# Fitting a minibinder to a MaoC family dehydratase

A lone tryptophan stands out in the binding site of this target, a MaoC family dehydratase from Streptomyces. It sits in a loop, while most of the site is made of helices and strands.

The target sequence: MRALPSFLEINDDLAAAWCHTPWAATDMSYDGDAYHGVFDVDLAADVSDRAPYRPVLHGSILAQIVSYHTLASMLYAYTNDHVPALATLPKVALPEARKRIVVTSMKLSLRREVAQTRVPVRLTIDRVTDKWDSHRMAFAVLSVDVAGGLQTAELEGCFNFRDRIER

The starting binder, 82 residues long: GYQEFNITPESILKVSKELLKETDDPKAREILKKVIENIEKHKDDPYAPSSEDTPGFNVAFFVQFVAPHDPGLFDEVIRRMS

Predicted complex (target, then binder):
């Protein structure tokens, strides 16, 4: 019997698709409630020709680490059956599973500046709705706290298997 | 100050069209055209499965495609959403 992928194995697979980033995800864990990670961020590398230099976490890097952690966490929850509504979906290999995740909205809230280079991220899957019979999909709502909530995200997305005739 | 960004296929499409009218950079224009084309191609199916060549209608893949490859363009797109 094949072992279920660990969070580390999922992170390694996802990282291969995200080359040349000024950040790296480490210390990925799941505590039964939330998906944790630490992002090592090069704040100087995100300097844009179109914006003044600021050694803080801004919208570009925030959107990247939130997107990455969301994909990694949803993959981990899906592959390891953390959520009953996801357990009814077809089981496919990680490369296909990655492509089945669709994020339809991301709301970022930057209440305070973050000047840390080791950035903790905490994600919860707030709700998953099984729409297999009508849509061949499952819809998810997620919340993310960055640096203890100094910056936050709210996401909506789904696992989409619409092109499959059977589970 | 407080900032809020709402990133959706609709906001990406709107801002990309605005920026396409304003930028002369050939690389930025190519990226913006592909994003616009991809969102409009899937306008009747906003949940279509994604691939690495579909940067726009899937917010996570839009971020993955644009941010590390043209961070300045990405910053400008996000800035216009606040």
């Amino acid at each position: 019997m094949r072992a279920l992928p660990s969070f580390l194995e999922i992170n390694d697979d996802l990282a291969a698709a995200w080359c040349h980033t000024p950040w790296a995800a480490t210390d990925m864990s799941y505590d039964g409630d939330a998906y944790h990670g630490v992002f090592d961020v090069d704040l100087a590398a995100d300097v844009s020709d179109r914006a003044p230099y600021r050694p803080v976490l801004h919208g570009s890097i925030l959107a990247q680490i939130v997107s990455y952690h969301t994909l990694a966490s949803m993959l981990y929850a899906y592959t390891n059956d953390h959520v009953p509504a996801l357990a009814t979906l077809p089981k496919v290999a990680l490369p296909e599973a990655r492509k089945r995740i669709v994020v339809t909205s991301m709301k970022l809230s930057l209440r305070r500046e973050v000047a840390q280079t080791r950035v903790p991220v905490r994600l919860t899957i707030d709700r998953v709705t099984d729409k297999w019979d009508s849509h061949r999909m499952a819809f998810a709502v997620l919340s993310v706290d960055v640096a203890g909530g100094l910056q936050t995200a709210e996401l909506e997305g789904c696992f989409n298997f619409r092109d499959r005739i059977e589970r | 100050g407080y900032q809020e960004f709402n990133i959706t296929p609709e906001s990406i499409l709107k801002v990309s069209k605005e920026l396409l009218k304003e930028t002369d950079d050939p690389k930025a224009r190519e990226i913006l055209k592909k994003v616009i084309e991809n969102i409009e191609k899937h306008k009747d199916d906003p949940y279509a499965p994604s691939s690495e060549d579909t940067p726009g209608f899937n917010v996570a893949f839009f971020v993955q495609f644009v941010a590390p490859h043209d961070p300045g363009l990405f910053d400008e797109v996000i800035r216009r959403m606040s």

The binder's short strand pairs with target residues M106 to L110. Its third and fourth helices lie against the target helix running through S60 and L71, and the third also reaches the tryptophan, W18.

Each mutant carries one substitution and is compared with the parent sequence, meaning the best design so far. All structures and outcomes here are computed predictions, not laboratory measurements.

## 1. D75N

Binder D75, in the fourth helix, hydrogen bonds to target S60 but lies near the negative charge of target D46. What happens when it becomes neutral asparagine?

Prediction: The mutant ranks about the same, so the parent sequence stays. N75 keeps the hydrogen bond and rests against S60, which suggests that the charge repulsion costs little.

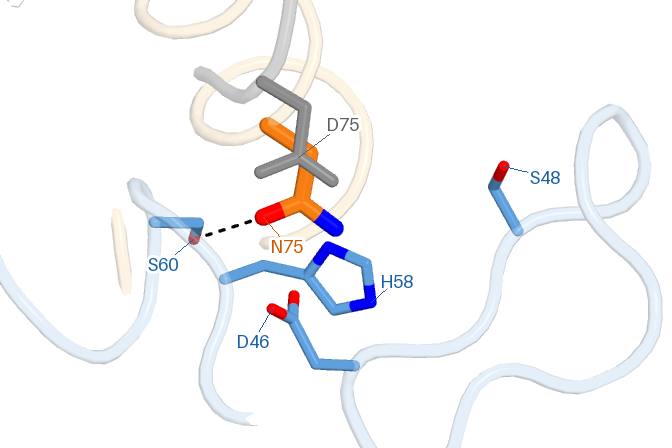
D75N, with the old side chain in gray, the new one in orange, and target D46, S48, H58 and S60 in blue. The close-ups each come from a single predicted structure, whose polar contacts are dashed; a bond that most other predictions lack is treated as absent in the text.

## 2. V59P

In the third helix, binder V59 makes a backbone hydrogen bond with target V103 and touches V103, T104 and M106. How does proline fare here?

Prediction: The modelled interface holds level, and valine stays. Proline lacks an amide hydrogen and loses the backbone bond, while binder N58 loses its bonds to target I101 and V103. The compact, nonpolar ring still meets V103 and T104, which may be enough.

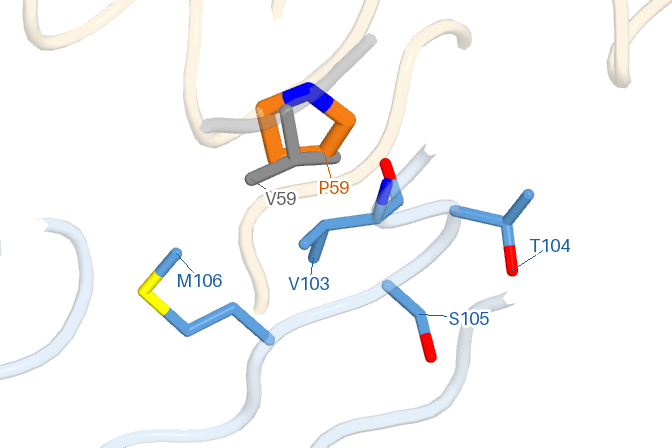
V59P beside target V103, T104, S105 and M106.

## 3. Q3H

Binder Q3 pairs its strand backbone with that of target L110. Does histidine change anything?

Prediction: Binding is expected to be similar, and the substitution is not kept. H3 makes the same backbone bond, so the side chain probably matters little.

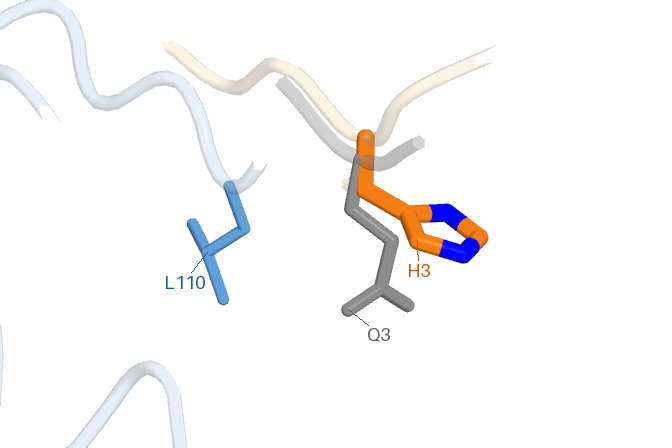
Q3H beside target L110.

## 4. F61W

Binder F61, in the third helix, only grazes target L71 and R98. What does a larger ring do?

Prediction: The ranking hardly moves, and the parent sequence stands. W61 finds no lasting contact with the target, consistent with a peripheral position.

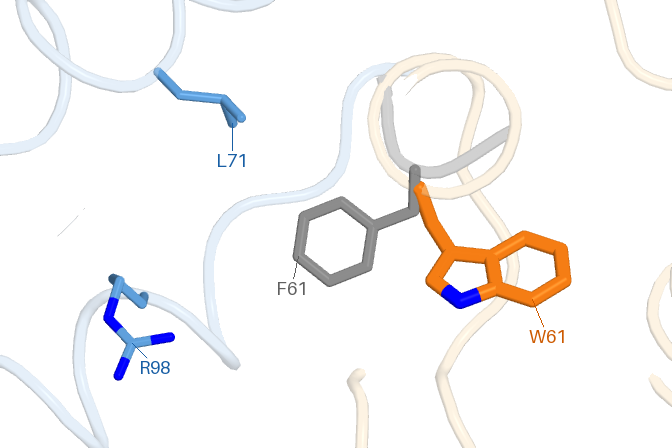
F61W with target L71 and R98.

## 5. V59E

Binder V59 lies against target V103, T104 and M106. What if it becomes a charged glutamate?

Prediction: The modelled interface deteriorates, so valine stays. E59 bonds to the backbone of target S105 but loses M106 and the backbone bond with V103. Binder N58 loses its hydrogen bonds to the target, and binder A60 leaves target L71. A long, charged side chain probably suits this largely nonpolar spot poorly.

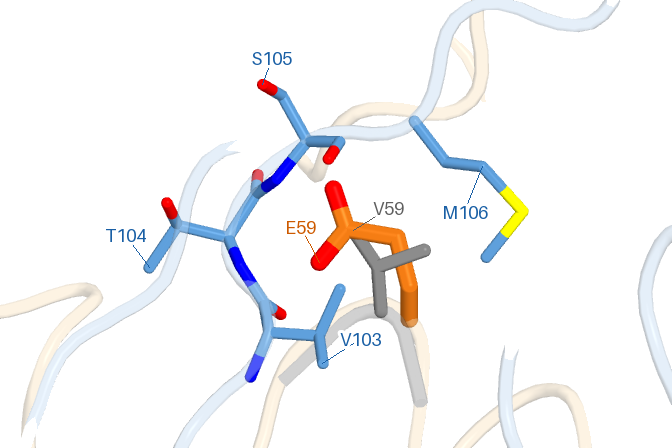
V59E with target residues V103 through M106.

## 6. V59Y

Binder V59 offers the same target strand a small, branched side chain. How does an aromatic tyrosine compare?

Prediction: This mutant ranks worse and is dropped. Y59 touches only V103, without the backbone bond. Binder N58 loses its contact with target V102 and its bond to V103, and binder A60 again leaves L71. Since proline is tolerated, the position seems to need something compact and nonpolar.

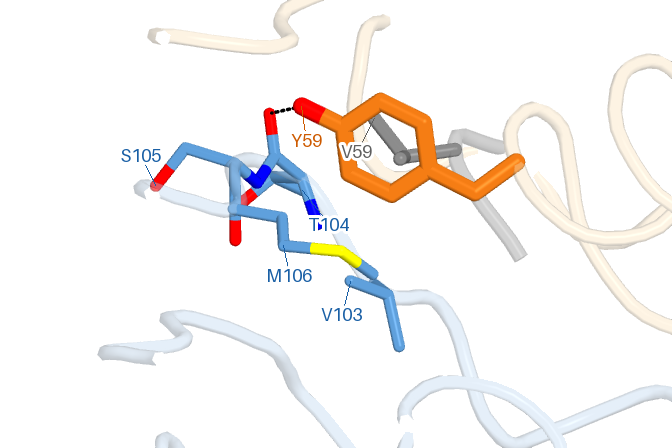
V59Y alongside target V103, T104, S105 and M106.

## 7. T8E

Just past the binder's strand, loop residue T8 rests on target S105. What follows from placing glutamate there?

Prediction: The substitution is predicted to diminish binding and is set aside. E8 still touches S105, while binder N58 trades its bonds to target I101 and V103 for packing against V103. V59P loses those bonds without penalty, so the contacts leave this result unexplained.

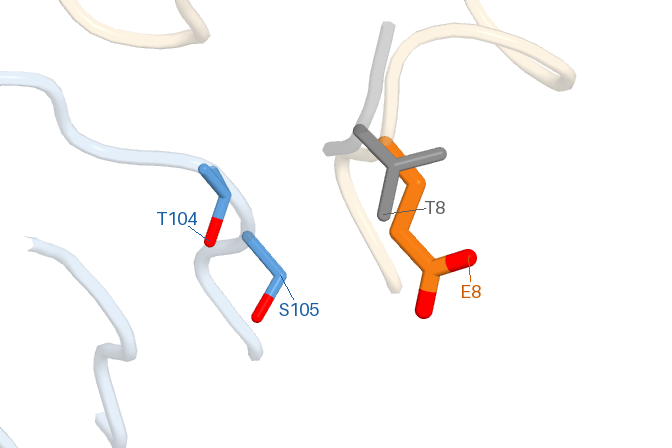
T8E near target T104 and S105.

## 8. D45G

Binder loop residue D45 forms a salt bridge with target R162. What happens when glycine removes the side chain?

Prediction: The complex is predicted to be about as stable, and aspartate stays. The bridge disappears, but binder P46 takes over from Y47 against target T104 and makes a backbone bond to target N160. This adjustment may offset the loss.

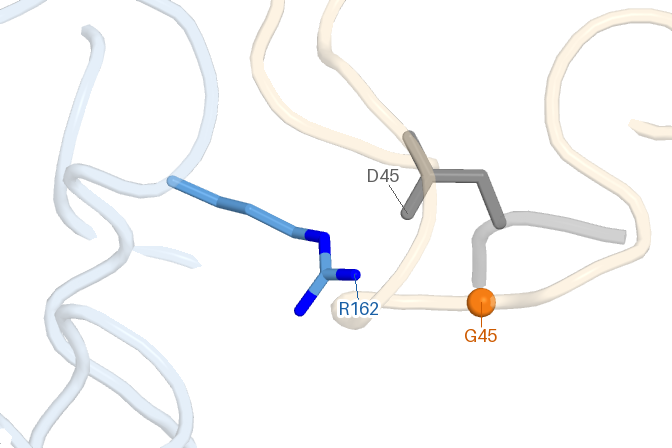
D45G with target R162.

## 9. I7T

Binder strand residue I7 pairs with the backbone of target M106 and nestles against M106 and L108. How does the smaller, more polar threonine do?

Prediction: The mutant ranks far worse and is discarded. T7 keeps the backbone bond but loses the packing, and a new hydrogen bond from binder E4 to target S109 does not compensate. Isoleucine's hydrophobic contact appears to anchor the paired strands.

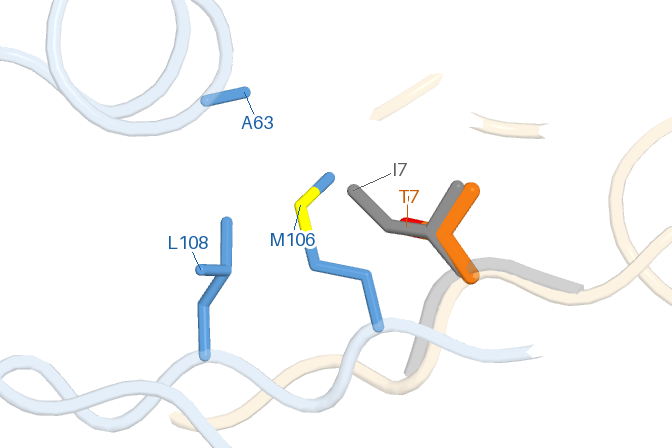
I7T among target A63, M106 and L108.

## 10. F74W

In the fourth helix, binder F74 sits against target S60 and A63. What is the effect of tryptophan?

Prediction: The mutant is about as likely to bind, by the model, and is not adopted. W74 keeps those contacts and bonds to the S60 backbone, while binder F61 settles against target L71. Added contacts do not always raise a design's rank.

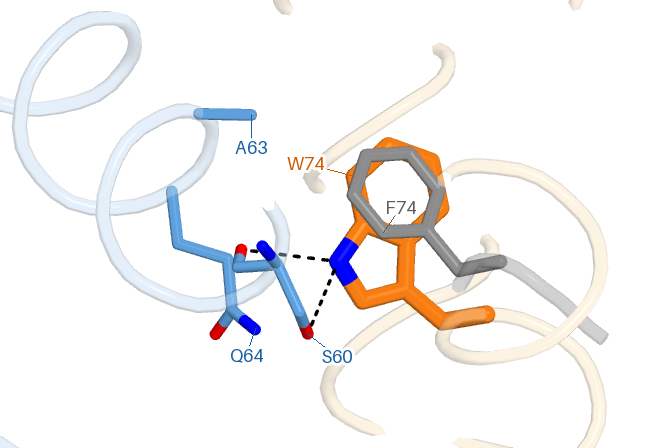
F74W with target S60, A63 and Q64.

## 11. S50T

Binder loop residue S50 shares a backbone hydrogen bond with target K99. Does threonine's extra methyl group matter?

Prediction: The modelled interface is much the same, so serine stays. T50 preserves the bond, as one might expect of a contact made by main-chain atoms.

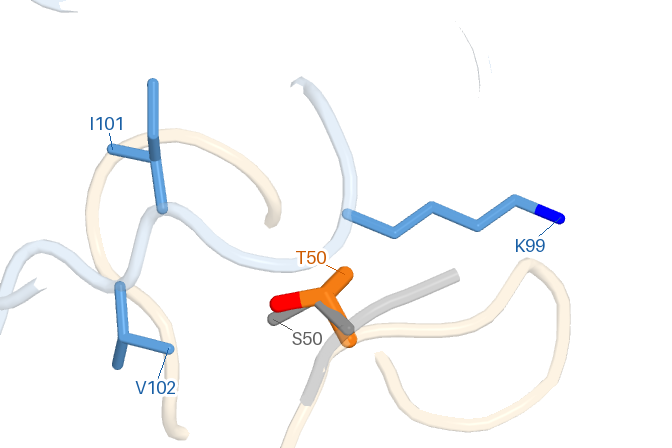
S50T near target K99, I101 and V102.

## 12. S50V

Binder S50, bonded through its backbone to target K99, also carries a hydroxyl group. What if nonpolar valine takes its place?

Prediction: The mutant ranks level with the parent sequence, which is retained. V50 loses the bond and only brushes K99, suggesting that this link contributes little.

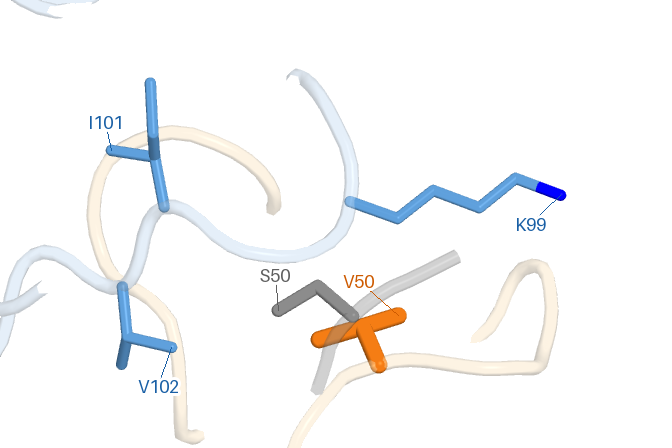
S50V with target K99, I101 and V102.

## 13. F5R

Binder strand residue F5 bonds to the backbone of target L108 and lays its ring across L108 and L110. How does arginine compare?

Prediction: Expected binding is little changed, and phenylalanine stays. R5 keeps the backbone bond but not the packing. Binder N58 also loses its bonds to the target, and binder A60 its contact with L71. New contacts from binder V59, A67 and F74 to target S105, S60 and G59, respectively, may compensate.

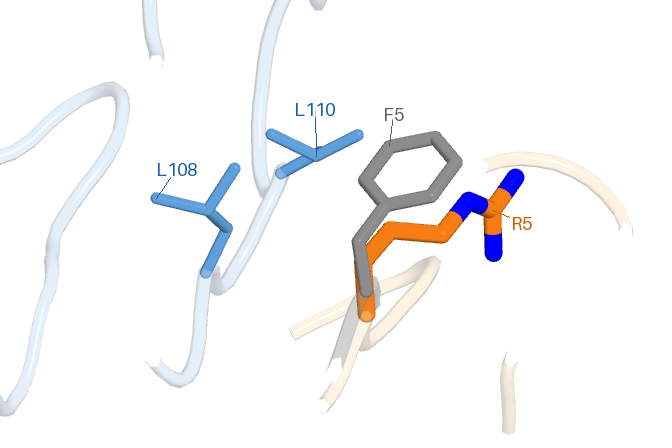
F5R beside target L108 and L110.

## 14. E4W

Binder strand residue E4 lies along target K107 and forms a salt bridge with it. What does tryptophan do here?

Prediction: The substitution is predicted to destabilize the complex, so glutamate stays. W4 still touches K107 but cannot pair with its positive charge, the likely reason for the decline.

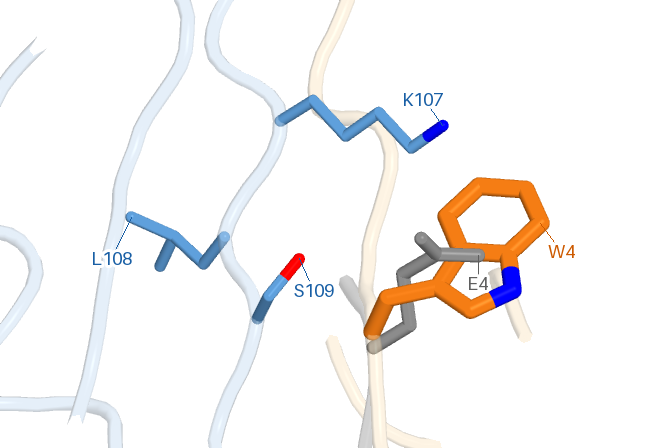
E4W beside target K107, L108 and S109.

## 15. F74L

Binder F74 presents an aromatic ring to target S60 and A63. What happens with leucine, which is smaller but still hydrophobic?

Prediction: The modelled interface improves, and this mutant becomes the parent sequence. L74 meets target S60 and Q64, binder D75 now rests against S60, and binder D25 and D70 form salt bridges with target R50. Binder V63 loses contact with target S67. Since tryptophan brings no gain here, leucine's slimmer shape may let the helix seat better than either ring does.

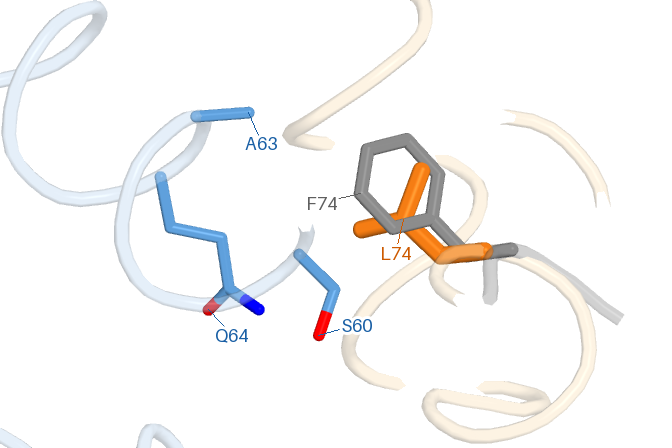
F74L with target S60, A63 and Q64.

## 16. P68N

Binder P68, in the third helix, has no consistent contact with the target. What does asparagine do in its place?

Prediction: The substitution is predicted to boost binding and joins F74L in the parent sequence. N68 hydrogen bonds to the backbone of target A17 and C19 and lies against W18 and C19. A side-chain amide suits the free backbone groups of a loop, and this new attachment probably outweighs the contacts lost from binder P49 to target N160 and from binder S50 to target K99.

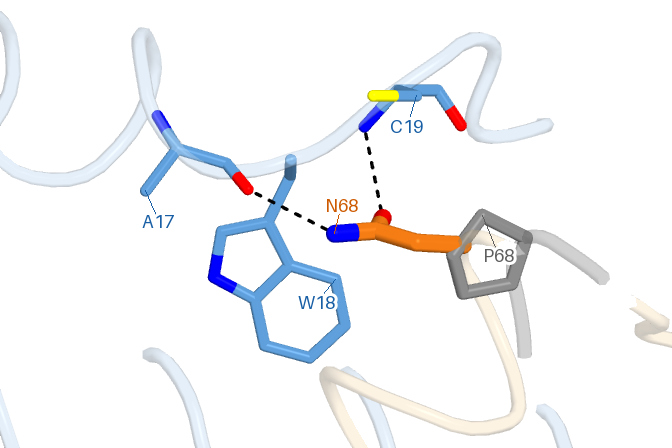
P68N beside target A17, W18 and C19.

## 17. A48I

Binder loop residue A48 makes only glancing contact with target V102 and N160. Does a bulkier isoleucine make a difference?

Prediction: The mutant ranks about the same as the updated parent sequence and is not kept. I48 skims the same residues, so its extra carbon atoms apparently find little to grip.

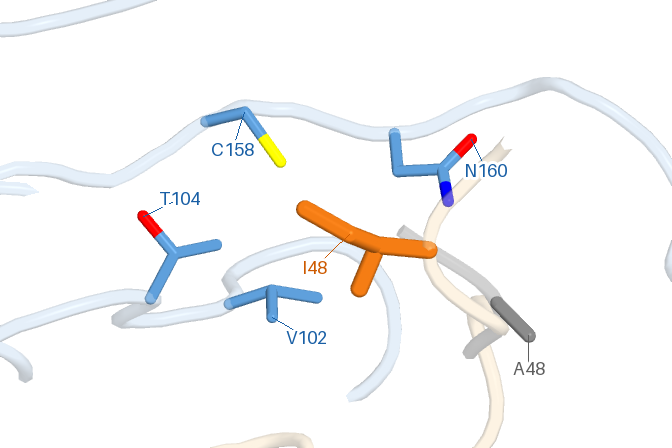
A48I near target V102, T104, C158 and N160.

## 18. P49D

In the current parent sequence, binder loop residue P49 just brushes target N160. What if it becomes aspartate?

Prediction: Modelled binding holds steady, and proline stays. D49 comes near the like charge of target D163, while binder V59 and F61 gain contact with target T104 and L71, respectively. These effects may be small, or they may cancel.

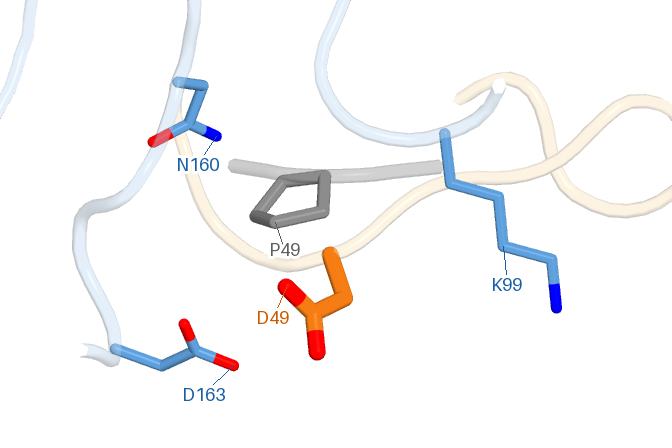
P49D with target K99, N160 and D163.

## What this target wants from a binder

The best design carries F74L and P68N. It ranks far better than the start, and its interface is predicted with confidence.

Its sequence: GYQEFNITPESILKVSKELLKETDDPKAREILKKVIENIEKHKDDPYAPSSEDTPGFNVAFFVQFVANHDPGLLDEVIRRMS

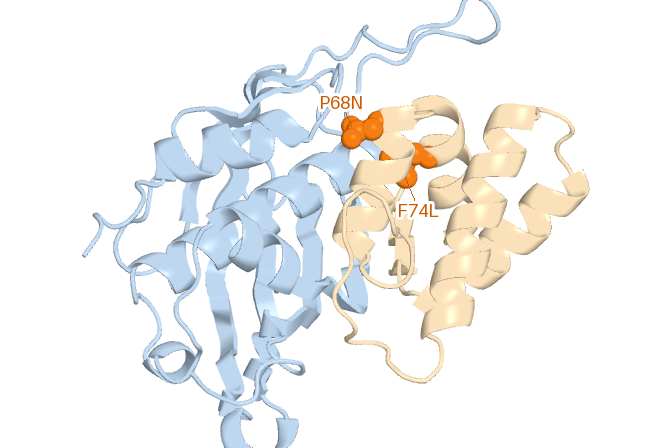
The final complex, with the target in pale blue, the binder in pale orange, and the substituted side chains L74 and N68 as orange spheres.

Along the target strand from M106 to L110, the predictions favor backbone pairing supported by matching side chains. Binder position 7 needs a hydrophobic residue such as isoleucine against M106 and L108, and position 4 does better with an acid facing K107. Nearby, position 59 favors a compact, nonpolar residue against target V103.

At target S60 and Q64, leucine at binder position 74 ranks above both aromatic residues tried. The salt bridges to R50 that arrive with it do not persist in the final model, so local fit is the safer lesson. At the W18 loop, the predictions favor asparagine at position 68, which joins binder Q64 in bonding to the target's backbone. Binder Y47 also lies against target T104, M137, F139 and C158, though no mutant tests its importance.

The substitutions to avoid, by the model, are above all a small polar residue at position 7, then glutamate or tyrosine at 59, tryptophan at 4 and glutamate at 8. Binder positions 3, 5, 45, 48, 49, 50, 61 and 75 accept the substitutions tried with little predicted gain or loss.